# Minibinder variants against a core-binding domain protein

The target is a bacterial core-binding (CB) domain-containing protein.

Target sequence: MKEQFRIFLINAGYKETTPSGNPSTVYDYLKRIDKVCEWEHTTWENLASRIGQIVTMYDVGGPKEDLGKKSHSAVINALRRYQEFVRSR

Starting binder: QYYYYFYNNPYLRYQYYQQYLQQFRYQRRYLRRRAGRGQQQLLQVVDDAFQQLESAVEALENGEEDEDDEDDAQVMQAVIEYLQEVLQQ

Every structure and effect described here comes from computer prediction, with no laboratory measurement behind it.

## The binder's acidic loop and helix 3

The first variant changes the binder's aspartate 69 to isoleucine, in a loop where the aspartate forms a salt bridge with target Arg32. The predicted effect is neutral, so the starting design remains the incumbent, the best design so far. Ile69 finds no lasting partner, which suggests that this bridge is dispensable.

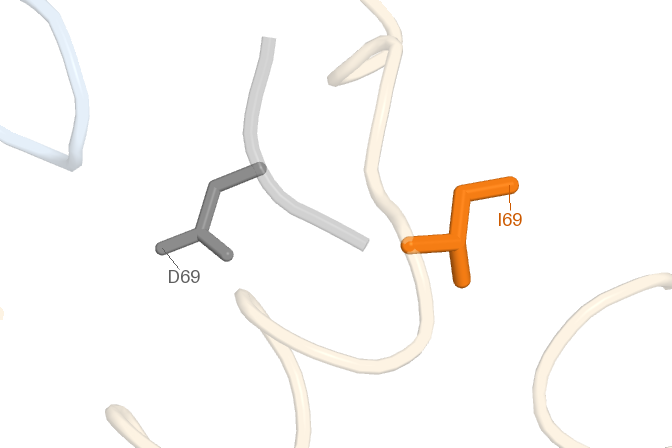
Aspartate 69 to isoleucine, with the old side chain gray and the new one orange; target residues, blue elsewhere, are too distant to be drawn. These views use one predicted model apiece and draw its polar contacts as dashes; the description keeps to bonds found in a majority of the models.

Two substitutions in helix 3 follow: glutamine 41 to arginine and glutamine 52 to leucine. Gln41 grazes target Asn11 and Ala12, while Gln52 rests on target His72. The predicted effect is positive, and both are carried forward. Arg41 packs against target Ala12 and forms a salt bridge with Glu84, while Leu52 meets target Ala74. The charge pair, the nonpolar contact or both could be responsible.

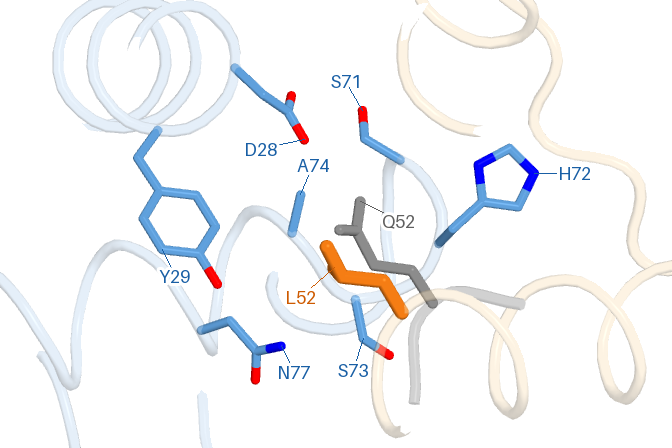
Glutamine 52 to leucine, with target residues including Tyr29, His72 and Ala74.

The next variant takes arginine 41 to histidine and glutamine 44 to arginine. Arg41 holds the bridge to target Glu84, and Gln44 only brushes target Tyr14 and Arg81. Here the predicted effect is strongly negative, and no reliable binding arrangement emerges. Histidine is shorter and mostly uncharged, so it probably loses the bridge, while Arg44 may be repelled by target Arg81.

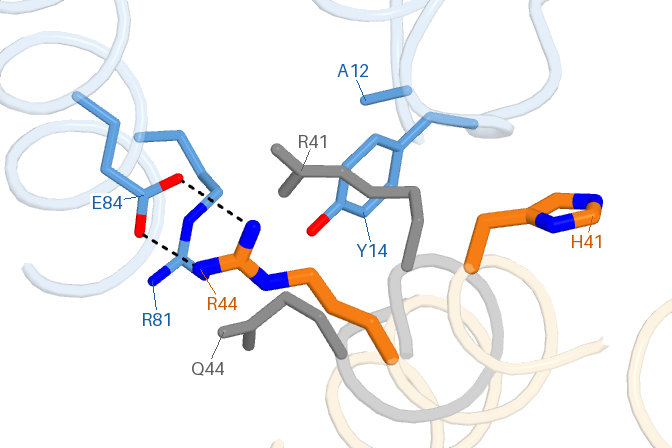
Arginine 41 to histidine and glutamine 44 to arginine, near target Ala12, Tyr14, Arg81 and Glu84.

Serine 55 to arginine is paired with glutamate 81 to histidine in helix 4. The serine lies against target His72 and hydrogen-bonds to both the backbone and side chain of Ser73; the glutamate bonds to target Ser20. A large negative effect is predicted. The model cannot place this binder with confidence, perhaps because arginine is too bulky for the serine's niche, though either substitution could be at fault.

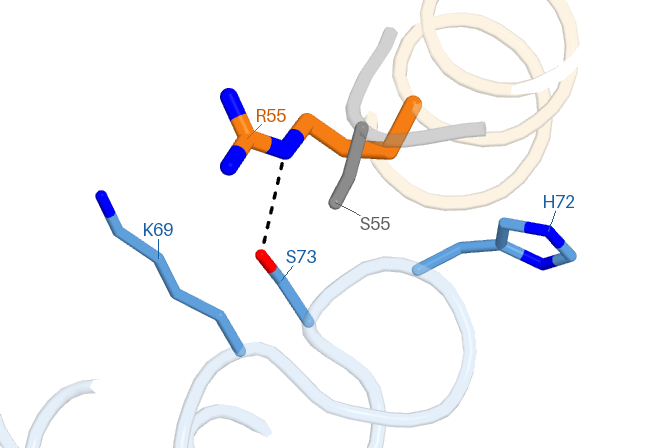
Serine 55 to arginine, beside target Lys69, His72 and Ser73.

Valine 45 to isoleucine adds one carbon to a side chain resting on target Gly13 and Tyr14. The predicted effect is negative, and valine stays. Ile45 touches the same residues, but binder Ser55 loses its bond to the backbone of target Ser73, and binder Asp71 stops packing on target Tyr27. The local contacts do not explain the result.

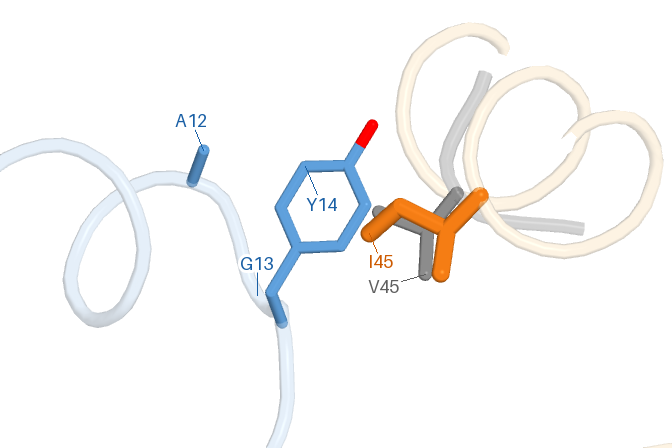
Valine 45 to isoleucine, against target Ala12, Gly13 and Tyr14.

## Helix 4

One variant combines glutamine 51 to leucine, aspartate 71 to phenylalanine and alanine 78 to valine. Gln51, in helix 3, skims target His72, Asn77 and Arg80. Asp71 packs and bonds with target Tyr27 and pairs with Lys31, while Ala78 sits on target Ser24. The predicted effect is strongly negative, leaving no dependable model of the complex. Replacing an acid with an aromatic ring beside a lysine is a plausible cause, as is crowding by the valine.

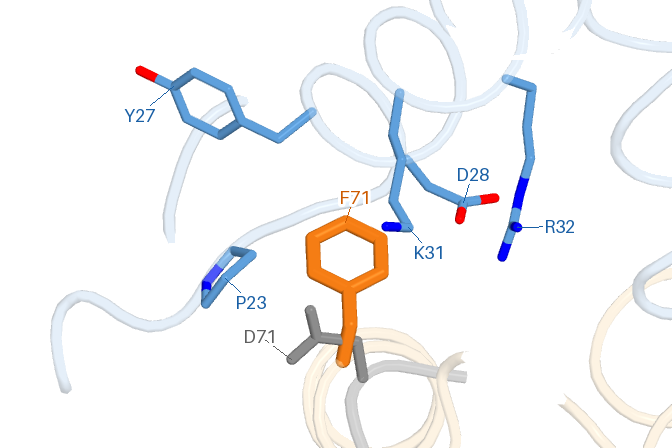
Aspartate 71 to phenylalanine, with target residues including Tyr27, Lys31 and Arg32.

Glutamine 77 to lysine and tyrosine 82 to lysine alter a faint contact with target Asn22 and a packing contact with target Lys15, respectively. For this pair the predicted effect is heavily negative, and the binder's position becomes uncertain. Lys82 would bring a positive charge toward target Lys15, so repulsion may contribute.

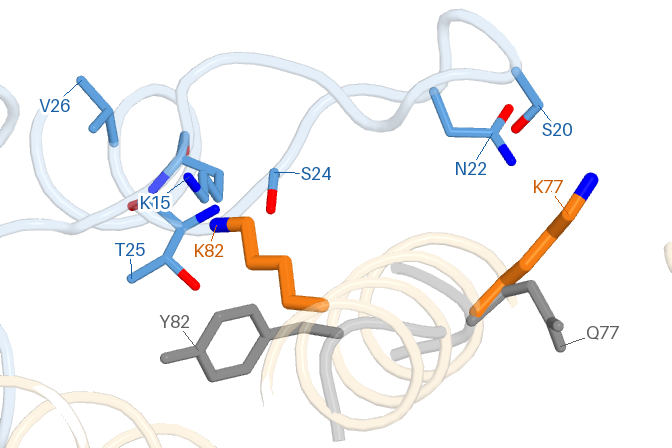
Glutamine 77 to lysine and tyrosine 82 to lysine, laid onto the incumbent's pose near target Lys15 and Asn22.

Another pairing is glutamine 74 to lysine with tyrosine 82 to phenylalanine. The original residues lean on target Pro23 and Lys15, respectively. The prediction is essentially unchanged, and the incumbent stands. Both contacts persist, although binder Asp71 loses its bridge to target Lys31. The hydroxyl of Tyr82 appears unnecessary.

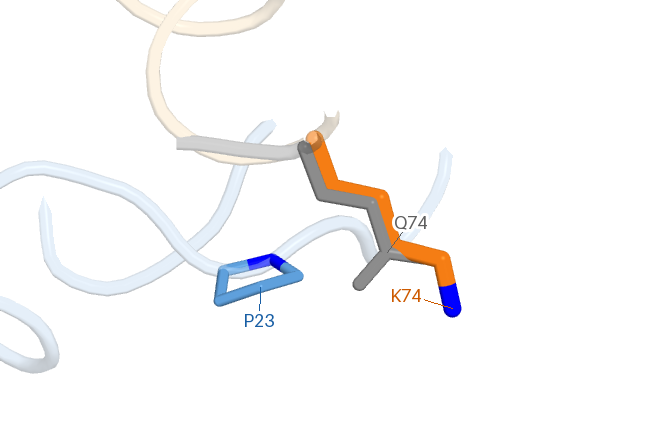
Glutamine 74 to lysine, next to target Pro23.

## Around the target's His72 and Pro23

Leucine 52 to methionine is tried alone, at a position that packs on target Ala74. Its predicted effect is positive, making this variant the incumbent. Met52 reaches target Tyr29 and His72 as well as Ala74, and binder Asp72 and Val75 also gain contacts with His72. The longer, unbranched side chain probably fits between the aromatic rings better than leucine does.

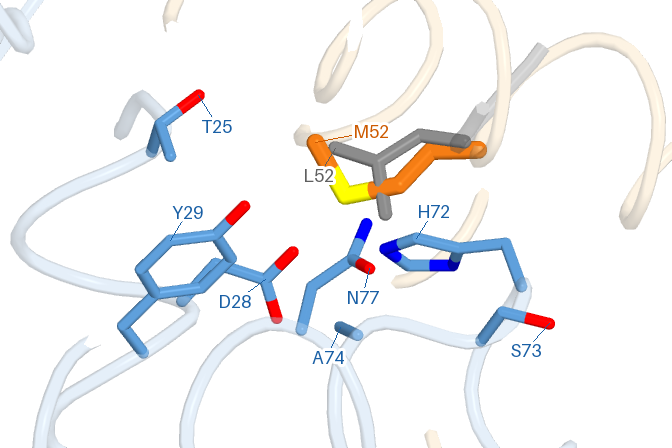
Leucine 52 to methionine, among target residues including Tyr29, His72 and Ala74.

Valine 45 to isoleucine returns, now with alanine 78 to serine. The valine covers target Gly13 and Tyr14, and the alanine touches target Ser24. No appreciable effect is predicted, and neither substitution is kept. The packing is preserved, and Ser78 adds a hydrogen bond to the backbone of target Pro23. Such a bond may do little more than replace one with water.

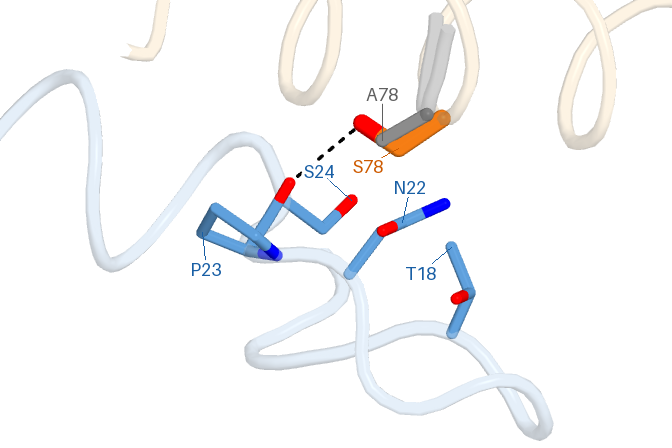
Alanine 78 to serine, near target Thr18, Asn22, Pro23 and Ser24.

Methionine 52 to serine comes with glutamine 74 to tyrosine. Met52 spans target Tyr29, His72 and Ala74, while Gln74 lies on target Pro23. The predicted effect is sharply negative. Ser52 offers only a hydrogen bond to the backbone of target His72, and Tyr74 lies against target Asn22 instead. Lost nonpolar packing is a likely contributor, but the tyrosine may share the blame.

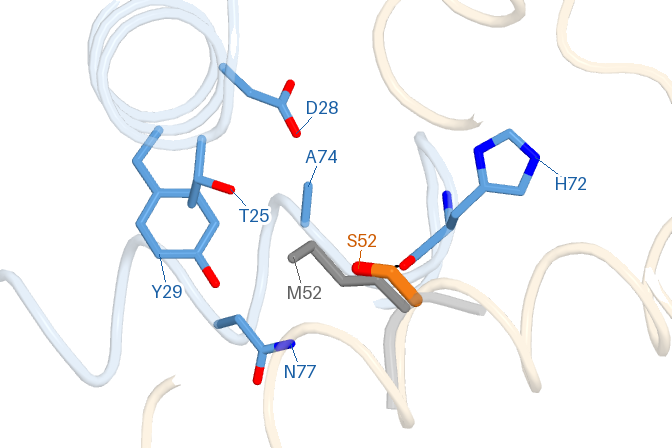
Methionine 52 to serine, with target residues including Tyr29, His72 and Ala74.

Serine 55 to asparagine enlarges the residue that touches target His72 and bonds twice to Ser73. This single substitution has a large negative predicted effect. Asn55 still bonds to Ser73, but its backbone partner becomes His72. Binder Met52 loses target Tyr29, and binder Asp71 and Val75 lose contacts with target Tyr27. The extra bulk seems to shift the binder, which would also fit the earlier arginine result.

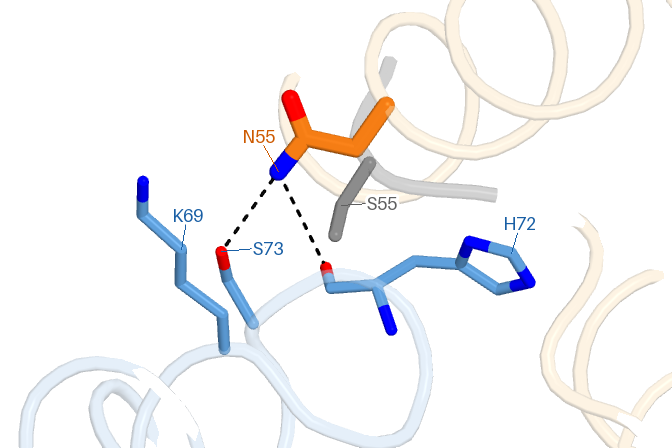
Serine 55 to asparagine, beside target Lys69, His72 and Ser73.

## The target's Tyr14 patch and the wider interface

Arginine 28 to tyrosine and glutamine 88 to threonine, at positions with no stable target contact, join valine 45 to isoleucine over target Gly13 and Tyr14. Together their predicted effect is positive, and all three enter the incumbent. Ile45 keeps the same partners, and the other two still make no stable contact. Binder Gln51 gains a bond to target Asn77, but binder Glu81 loses its bonds to target Thr18 and Ser20, and binder Arg41 nears the like-charged target Arg81. These changes do not explain the gain, and Ile45 cannot be credited given its earlier results.

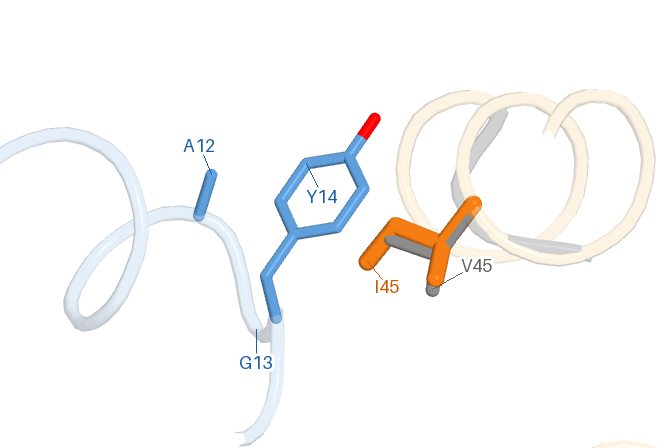
Valine 45 to isoleucine, over target Ala12, Gly13 and Tyr14.

The next substitutions are aspartate 48 to glutamate, alanine 56 to glutamine and aspartate 69 to glutamine. Asp48 bonds to target Tyr14 and Tyr29 and pairs with Arg81. Ala56 grazes target His72, and Asp69 engages target Arg32 and Ser71. The predicted effect is neutral, so the incumbent is retained. Glu48 reproduces the aspartate's contacts, Gln56 packs on His72, and Gln69 disengages. Either acid appears to suit position 48.

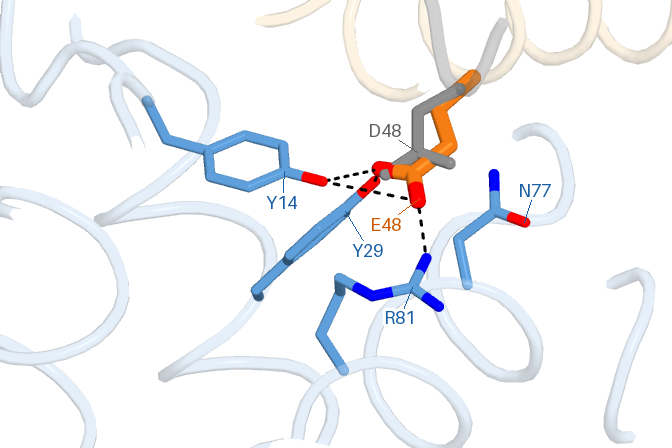
Aspartate 48 to glutamate, among target Tyr14, Tyr29, Asn77 and Arg81.

Glutamine 51 to methionine, methionine 52 to alanine and valine 75 to isoleucine are tried together. Gln51 bonds to target Asn77, Met52 packs on target Tyr29 and Ala74, and Val75 rests on target Asp28. Overall the prediction hardly moves, and none is adopted. Met51 makes only glancing contacts and Ala52 touches target His72, while Ile75 spreads across target Pro23, Tyr27, Asp28 and His72. That broader packing may offset the loss of Met52.

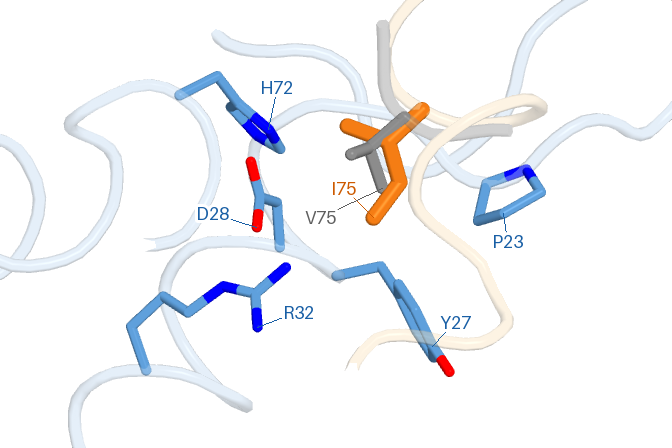
Valine 75 to isoleucine, with target Pro23, Tyr27, Asp28, Arg32 and His72.

Isoleucine 45 to arginine puts a charge at the position covering target Gly13 and Tyr14. The predicted effect is strongly negative. Arg45 keeps that packing and even bonds to the backbone of target Ala12 and Gly13. A likely explanation is that these bonds do not repay the cost of partly burying a charge with no acidic partner.

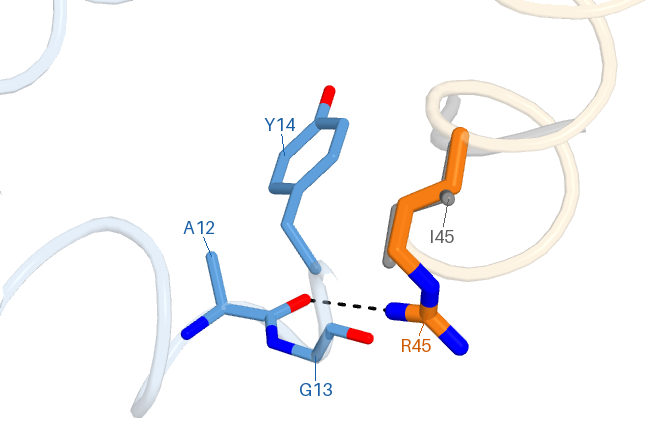
Isoleucine 45 to arginine, at target Ala12, Gly13 and Tyr14.

Arginine 41 to methionine is combined with aspartate 66 to asparagine. Arg41 packs on target Ala12 and bridges to Glu84, and Asp66 bonds to the backbone of target Ser71. The model predicts a large negative effect. Met41 retains only the packing and Asn66 lets go, while binder Met52 and Ser55 lose contacts with target Tyr29 and Ser73, respectively. The missing salt bridge would fit the histidine result, although neither variant isolates position 41.

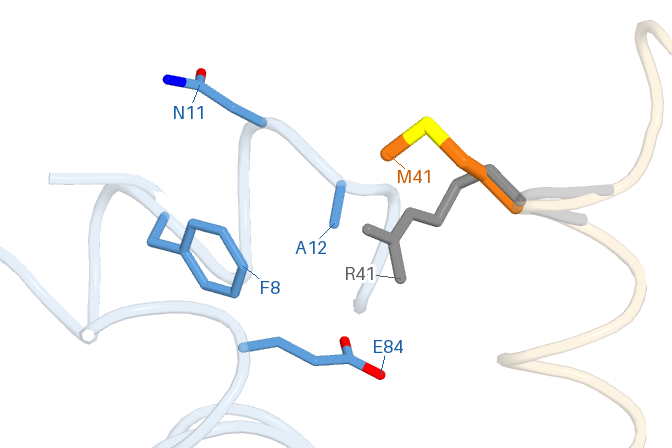
Arginine 41 to methionine, near target Phe8, Asn11, Ala12 and Glu84.

## The whole interface

The best design overall carries Tyr28, Arg41, Ile45, Met52 and Thr88. Its modelled interface is confident, and it is predicted to be far better than the starting binder.

Final binder: QYYYYFYNNPYLRYQYYQQYLQQFRYQYRYLRRRAGRGQQRLLQIVDDAFQMLESAVEALENGEEDEDDEDDAQVMQAVIEYLQEVLTQ

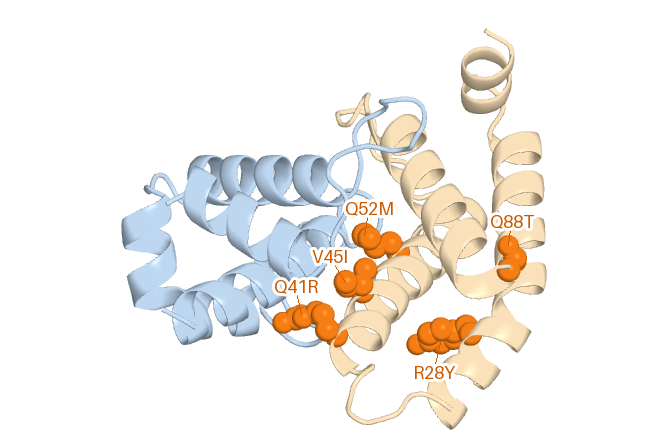
The final complex, with the target pale blue, the binder pale orange and the side chains that differ from the start as orange spheres.

The predictions favor a binder anchored by helix 3. They support arginine at 41 to reach target Glu84, valine or isoleucine at 45 over target Gly13 and Tyr14, and an acid at 48 for target Tyr14, Tyr29 and Arg81. At 52, methionine is preferred against target Tyr29 and Ala74, though alanine is tolerated alongside Met51 and Ile75. Position 55 favors a small serine that bonds to target Ser73.

In helix 4, the favored designs keep Asp71 near target Lys31 and Arg32, nonpolar side chains at 75 and 76 against target Asp28 and His72, and a small residue at 78 against target Ser24. The acid at loop position 69 appears optional.

The clearest things to avoid are arginine at 45 and a larger side chain at 55. Removing the charge at 41, placing a ring at 71 and putting lysine at 82 also look unfavorable, but each is tested only with other substitutions.